The target is a CARD domain and Death-like domain-containing protein from Strongyloidoidea.

Target sequence: MQASPISTSIPLPFSKSLNEIKAEQAINLDILRVKLVGISMKDIVPMLVSRRVLKSYEMNEVYSKENSKEQIETLINILQTKNHWMGPFIDSLIRNGQFALVRELIDESNVNRSTSESPK

Starting nanobody binder, numbered sequentially along the chain: EVQLVESGGGVVQPGGSLRLSCAASGSSLSNYFLYWYRQAAGIERELIATIYPKGGIWYVDSVKGRFTISRDNSENTMYLQMNSLRAEDTGLYYCAAADESSKKDTEYWGQGTLVTVSS

The two are predicted to dock like this:
């Protein structure tokens, strides 16, 4: 018996399980913990709220942290609970001229996709 | 200075296909991040696909498997092949280009091409 996909009306991409999709997302988030150093959360978070990835109280929790490292960690922990955050996140990076990070995210996504096959 | 001109938009029935082109003049696109946005009436622009100089590609989930971004550096043109079109794909499609080392002020945009998917 197979585990259910994300929904019956949306097929699993590339025949991957929900667990494998979540694991790949977690790897991308771990990379962001390192790569967001030196980027102000005030340049990223407003678009995530505007695009309804974050709620206003989640924005306030991120901004309430004492330093940028804690702000980054808080943001990453919140994003682990969200769906469909990558598009708005990449868009915010582009709007703020962070093209090196955009390239790194795309490269990591492509490596994971090109080496990954997930029979069920 | 780069100028971008989109073409290929039009009216199509659900399930149909269109190919958008983004032709550049003024400079070669070979060293640029290239991307497509779409904007439906009454909502903010949505990034849907990007391709950077070494060929790395990203798509938003709603278009994966249906849309294909590509570039042809010899024709200085980016493309978006759109298959299996749906009503929610209706909108104004913009291409854009930016240098990897650039800030926002070196970003170039096209004028947009309209795609209407209606039954």

All structures and binding effects here are computed predictions rather than measurements.

## Round 1: Position 52

Owing to a mutation from Y to K at position 52, in the binder's CDR2 loop, the complex is predicted to weaken sharply. Y52 rests against the target's R103, I106 and D107 and hydrogen bonds to D107. Lysine might look like a natural partner for that aspartate, but the variant cannot be placed reliably on the target. Repulsion from the neighboring target R103 is one possible cause. The starting design remains the parent sequence, the best so far and the basis for the next mutation.

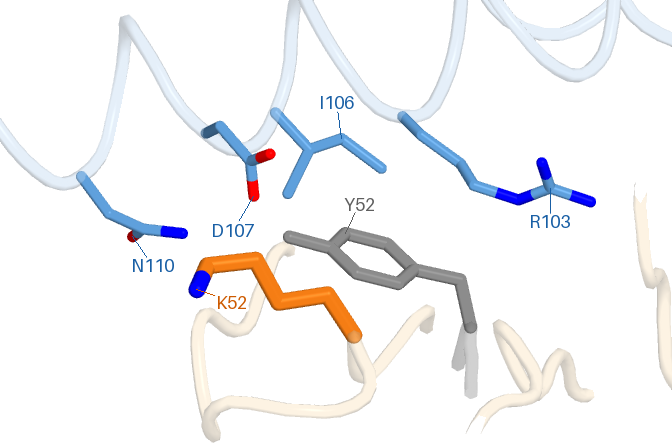
Y to K at position 52, with the old side chain in gray, the new one in orange and target residues R103, I106, D107 and N110 in blue. Throughout, dashed lines are the polar contacts of just the one model drawn; the discussion ignores those that don't recur across predictions.

## Round 2: Position 104

For K to E at position 104, in CDR3, the predicted binding outlook is neutral. K104 lies against the target's R95 and N96, while the glutamate finds no lasting partner. The lysine's contacts apparently contribute little, and the parent sequence is kept.

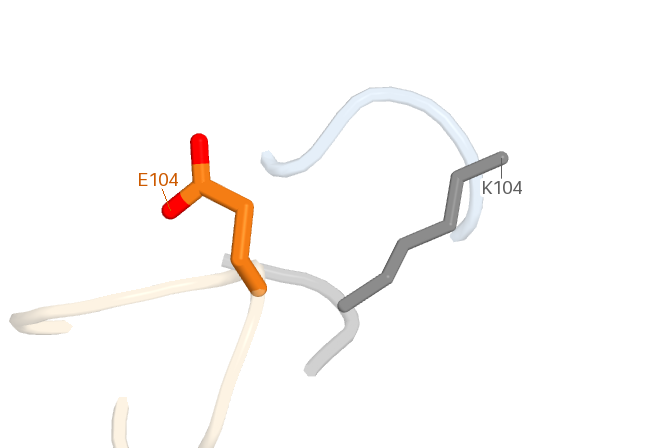
K to E at position 104, with the old binder overlaid on the new pose and no target residue near enough to draw.

## Round 3: Position 52

If the binder takes Y to E at position 52, binding is expected to drop steeply. As with lysine, no dependable bound arrangement emerges to replace the tyrosine's contacts. Since the target presents both R103 and D107 here, either charge may meet a repelling neighbor. The parent sequence keeps Y52.

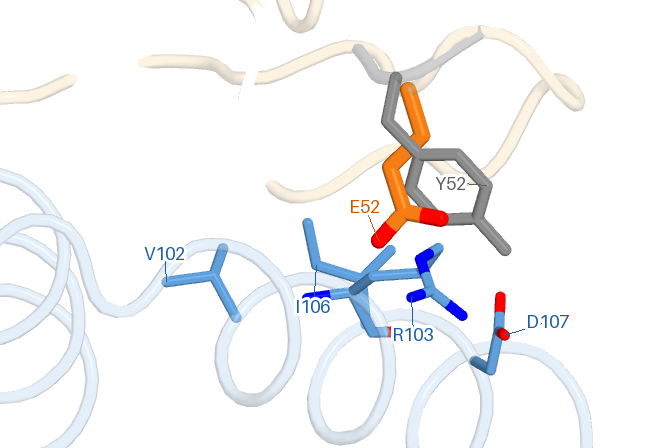
Y to E at position 52, overlaid on the earlier pose beside target residues V102, R103, I106 and D107.

## Round 4: Position 57

This round looks at I to L at position 57, in CDR2, and the prediction is essentially unchanged binding. Both side chains only graze the target's I106 and N110, so rearranging the hydrocarbon branch probably has little to act on. The mutation is not carried forward.

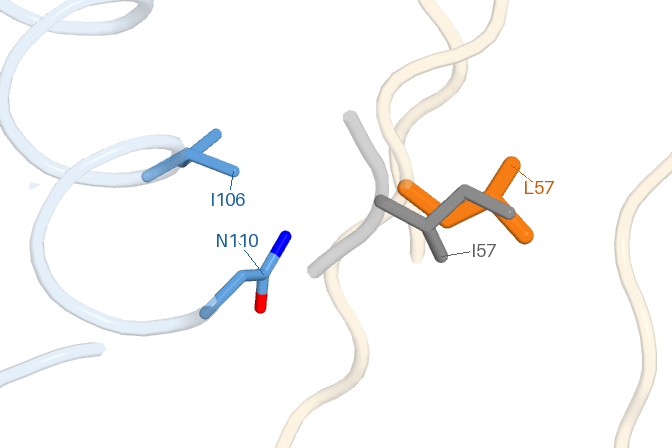
I to L at position 57, near target residues I106 and N110.

## Round 5: Position 57

With I to T at position 57, the modelled complex strengthens. Where isoleucine only brushes the target's I106 and N110, T57 makes a backbone hydrogen bond with N110. The smaller, more polar side chain may let the loop settle against the target helix. The gain comes even though binder K64 now sits near the similarly charged target K16. This variant becomes the parent sequence.

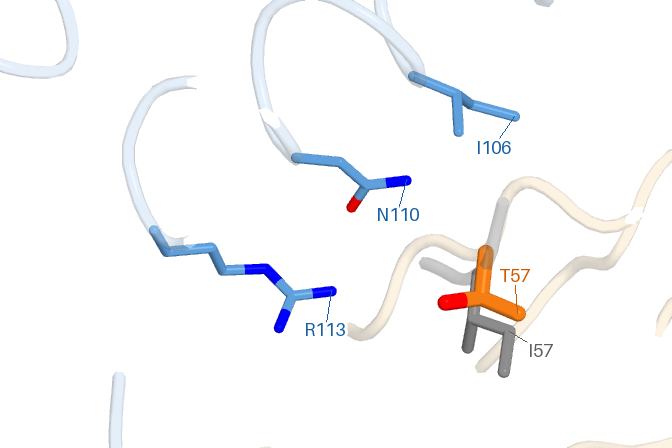
I to T at position 57, with target residues I106, N110 and R113.

## Round 6: Positions 33, 56 and 57

For F to Y at position 33, G to M at position 56 and T to H at position 57 together, the predicted binding outlook is strongly negative. In the parent sequence, F33 of CDR1 nestles against the target's F99, V102 and R103, G56 skims target I106 and N110, and T57 bonds to N110. The variant has no trustworthy placement. Every replacement is larger, so crowding is plausible, but no single mutation can be blamed. None is kept.

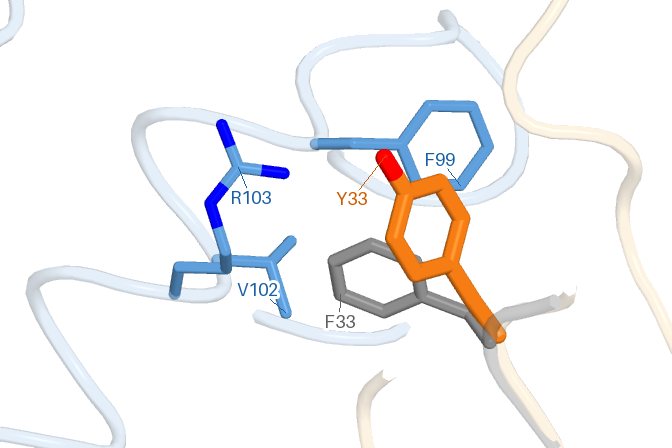
F to Y at position 33, overlaid on the earlier pose beside target residues F99, V102 and R103.

## Round 7: Position 56

If G to N at position 56 is applied, predicted binding goes down. Asparagine replaces glycine's faint contacts with a hydrogen bond to target D107, and binder R45 gains a backbone hydrogen bond with target R51. These gains do not explain the decline; perhaps the loop needs glycine's flexibility. G56 stays.

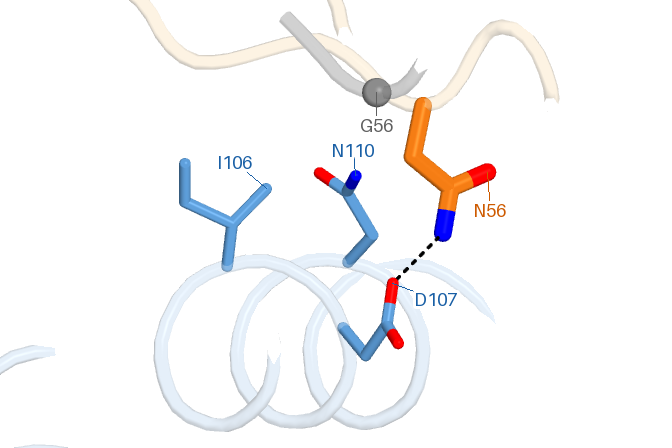
G to N at position 56, with target residues I106, D107 and N110.

## Round 8: Position 104

Next comes K to P at position 104, predicted to make little difference to binding. Lysine's contact with target R95 gives way to a proline contact with target N96. Together with the glutamate result, this suggests a tolerant position. The parent sequence is unchanged.

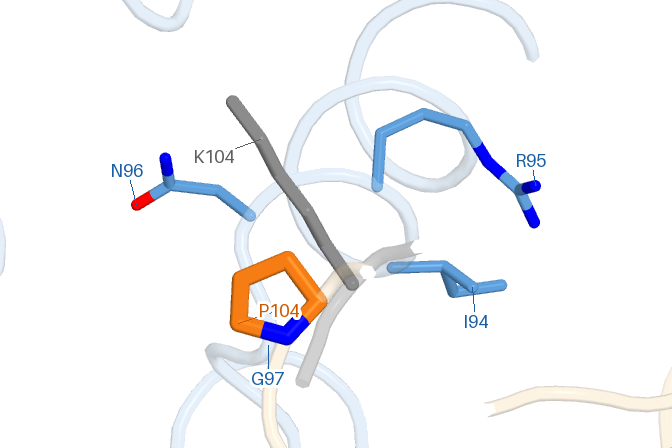
K to P at position 104, beside target residues I94, R95, N96 and G97.

## Round 9: Positions 105 and 107

Owing to D to P at position 105 and E to L at position 107, both in CDR3, the complex is predicted to strengthen. In the parent sequence, D105 has no consistent partner and E107 only skirts the target's I94 and R95. Now P105 sits against target G97 and F99, and L107 leans on target R95.

Nonpolar side chains probably suit the surface around F99 better than carboxylates, which are costly to pull out of water. The credit belongs to the pair, and both enter the parent sequence.

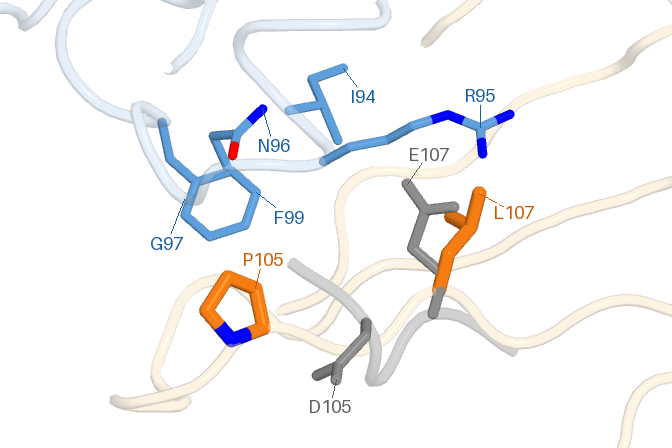
D to P at position 105 and E to L at position 107, with the old binder overlaid on the new pose near target residues I94, R95, G97 and F99.

## Round 10: Position 52

For Y to T at position 52, the computed binding outlook is neutral. Threonine keeps the contact with target I106 and the hydrogen bond to D107 but no longer reaches R103. The binder repositions, bringing its L47 onto target I94 while its E100 and L107 leave target F99 and R95, respectively. The aromatic ring seems dispensable, though the parent sequence retains it.

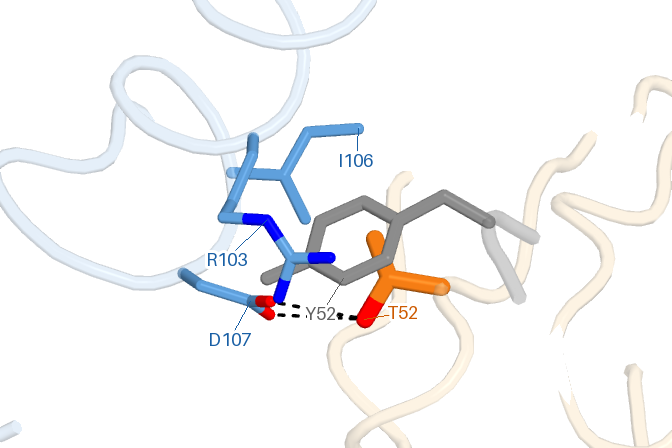
Y to T at position 52, with target residues R103, I106 and D107.

## Round 11: Position 58

If the binder takes W to V at position 58, in CDR2, binding is expected to fall sharply. Tryptophan spans the target's M86, G87, I90 and I106, whereas valine reaches only the isoleucines. The binder moves and gains some framework contacts, but its F33 leaves target F99 and its T57 loses the bond to target N110. Valine is probably too small for this broad hydrophobic patch, and W58 stays.

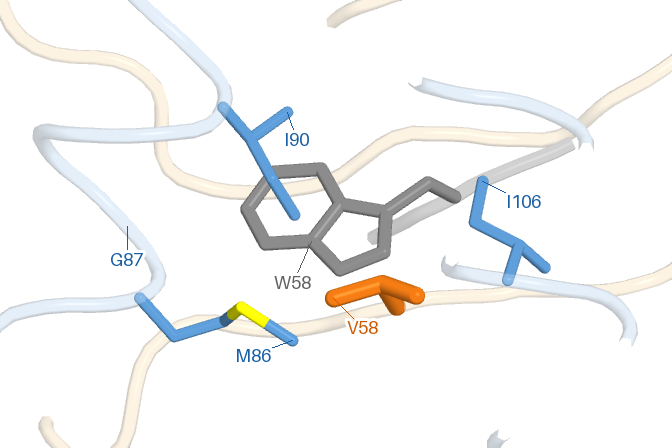
W to V at position 58, against target residues M86, G87, I90 and I106.

## Round 12: Position 100

Here the mutation is E to M at position 100, in CDR3, and the prediction is much weaker binding. E100 touches target F99 and forms a salt bridge with target R103. Methionine lies along F99, V102 and R103 and makes a backbone hydrogen bond with R103, with the binder sitting differently. The added packing apparently cannot replace the charge pair, so E100 is retained.

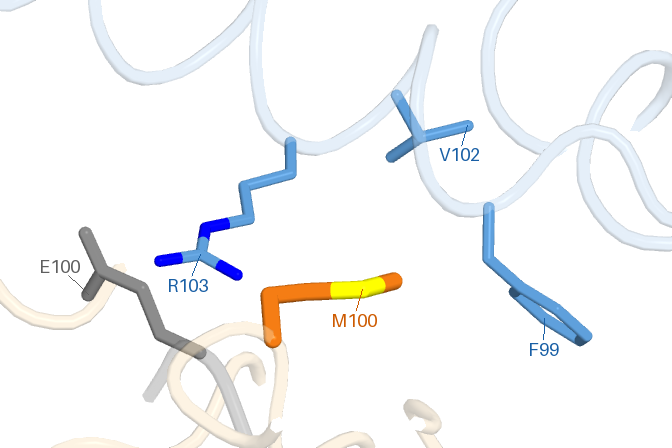
E to M at position 100, with the old binder overlaid on the new pose near target residues F99, V102 and R103.

## Round 13: Position 98

With A to M at position 98, in CDR3, the modelled complex weakens. Alanine touches target F99, and methionine reaches target I94 as well. The contacts alone do not account for the loss, though a long side chain may fit this space only with strain. The mutation is dropped.

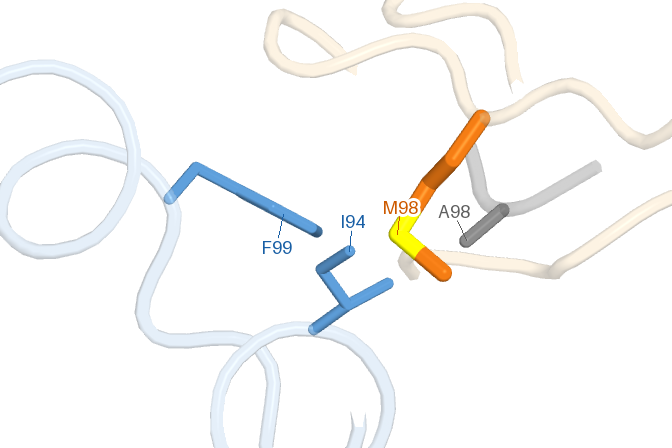
A to M at position 98, beside target residues I94 and F99.

## Round 14: Position 58

For W to H at position 58, the predicted binding outlook is strongly negative. Histidine still meets the target's M86, I90 and I106 but misses G87. Framework contacts appear, while binder F33, Y52 and T57 lose their respective links to target F99, R103 and N110. A smaller, more polar ring seems a poor substitute for tryptophan's wide face, so the parent sequence stands.

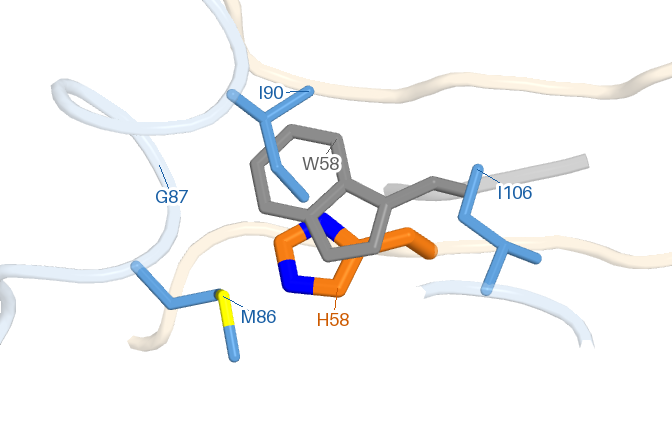
W to H at position 58, against target residues M86, G87, I90 and I106.

## Round 15: Position 105

If P to Q at position 105 is applied, predicted binding stays about flat. Glutamine keeps proline's contact with target G97 and trades target F99 for N96, hydrogen bonding to its backbone. Elsewhere, gains such as binder L47 meeting target I94 may offset losses such as binder L107 leaving target R95. The parent sequence keeps P105.

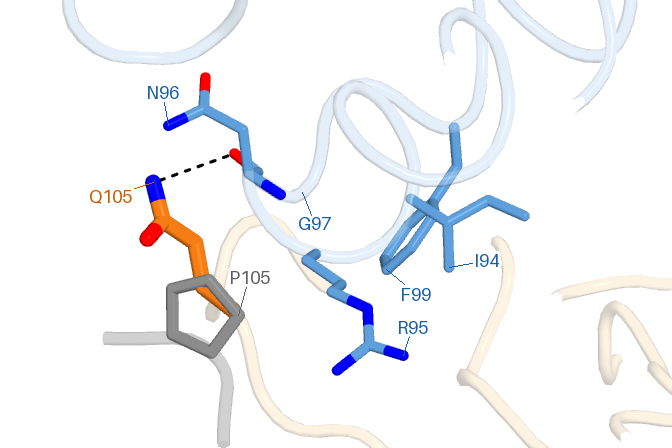
P to Q at position 105, with target residues I94, R95, N96, G97 and F99.

## Round 16: Position 52

This round looks at Y to N at position 52, and the prediction is stronger binding. Asparagine preserves the contact with target R103 and the hydrogen bond to D107 while giving up I106. As the binder resettles, its T50 meets target I106, its L47 meets target I94, and its R45 forms a backbone hydrogen bond with target R95.

Binder F33, E100 and L107 lose their respective contacts with target V102, F99 and R95. A compact, uncharged residue may allow a better overall fit, although the contacts do not clearly show why asparagine outdoes threonine. N52 joins the parent sequence.

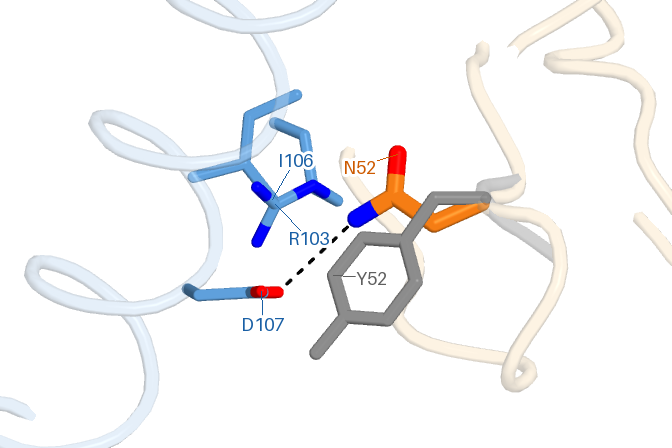
Y to N at position 52, with the old binder overlaid on the new pose near target residues R103, I106 and D107.

## Round 17: Position 107

Owing to L to A at position 107, the complex is predicted to weaken greatly. In the current parent sequence, leucine rests on the target's I94 and F99. Alanine has no stable hold on either, and binder D61 also loses its hydrogen bond and packing with target H84. This hydrophobic patch appears to need a side chain with reach, and L107 stays.

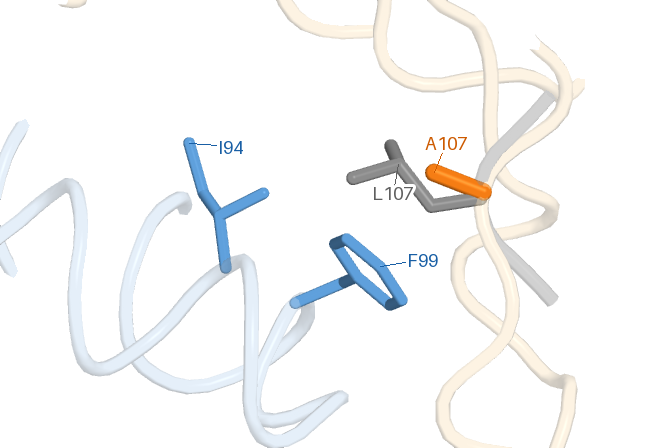
L to A at position 107, beside target residues I94 and F99.

## Round 18: Position 57

For T to I at position 57, a return to the starting residue, the computed binding outlook is neutral. The backbone hydrogen bond with target N110 gives way to glancing contact with I106 and N110. Threonine's earlier advantage may therefore depend on the surrounding sequence and pose. The parent sequence keeps T57.

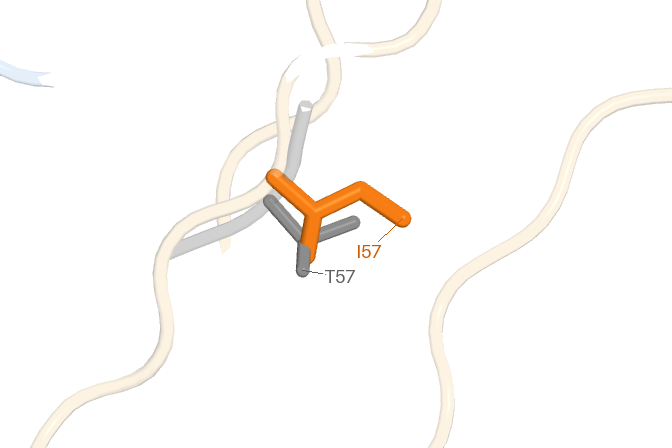
T to I at position 57, with no target residue near enough to draw.

## Round 19: Positions 33, 52 and 98

If the binder takes F to L at position 33, N to V at position 52 and A to G at position 98, binding is expected to go up. L33 keeps phenylalanine's contacts with target F99 and R103 and adds V102. V52 gives up the hydrogen bond to target D107 but touches I106 as well as R103, and G98 retains only a light touch on target F99.

Binder E100 now nestles against target F99 and R103, while binder R45 loses its bond with target R95. Trimming bulk may let the loops fit more snugly, but the individual contributions cannot be separated. All three mutations are kept.

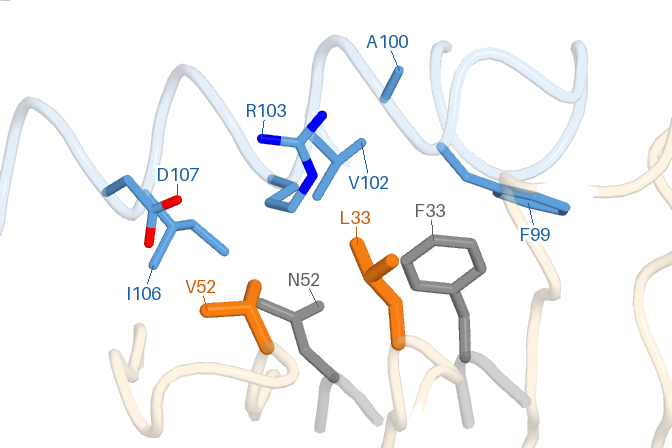
F to L at position 33 and N to V at position 52, with target residues F99, A100, V102, R103, I106 and D107.

## What the predictions favor

The best design overall comes from round 19 and is predicted to bind far better than the start, with a confidently modelled interface. It differs from the starting binder by carrying L33, V52, T57, G98, P105 and L107.

Final sequence: EVQLVESGGGVVQPGGSLRLSCAASGSSLSNYLLYWYRQAAGIERELIATIVPKGGTWYVDSVKGRFTISRDNSENTMYLQMNSLRAEDTGLYYCAAGDESSKKPTLYWGQGTLVTVSS

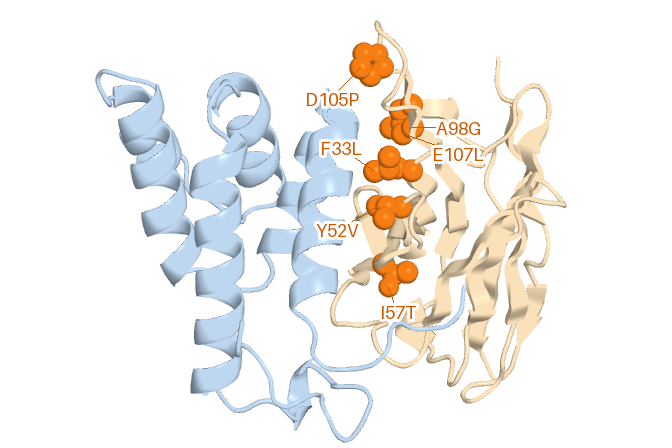
The whole final complex, with the target in pale blue, the binder in pale orange and side chains that differ from the start as orange spheres.

The predictions favor a binder that covers the target's hydrophobic helical surface and offers target R103 a negative charge. The clearest preferences are tryptophan at position 58 across target M86, G87, I90 and I106, glutamate at position 100 for the salt bridge, and a leucine-sized hydrophobic residue at position 107 against target I94 and F99. Binder L33 and P105 add packing around target F99. Binder Y35, Y37 and L47 cover the region of target I90, D91 and I94, though no mutation tests them.

At binder position 52, the predictions favor a compact, uncharged side chain, and a hydrogen bond to target D107 appears optional. Positions 56 and 98 do best small, while 57, 104 and 105 allow some variety. The changes to avoid are a charge at 52, added bulk at 56 or 98, a smaller side chain at 58 or 107, and loss of the acid at 100.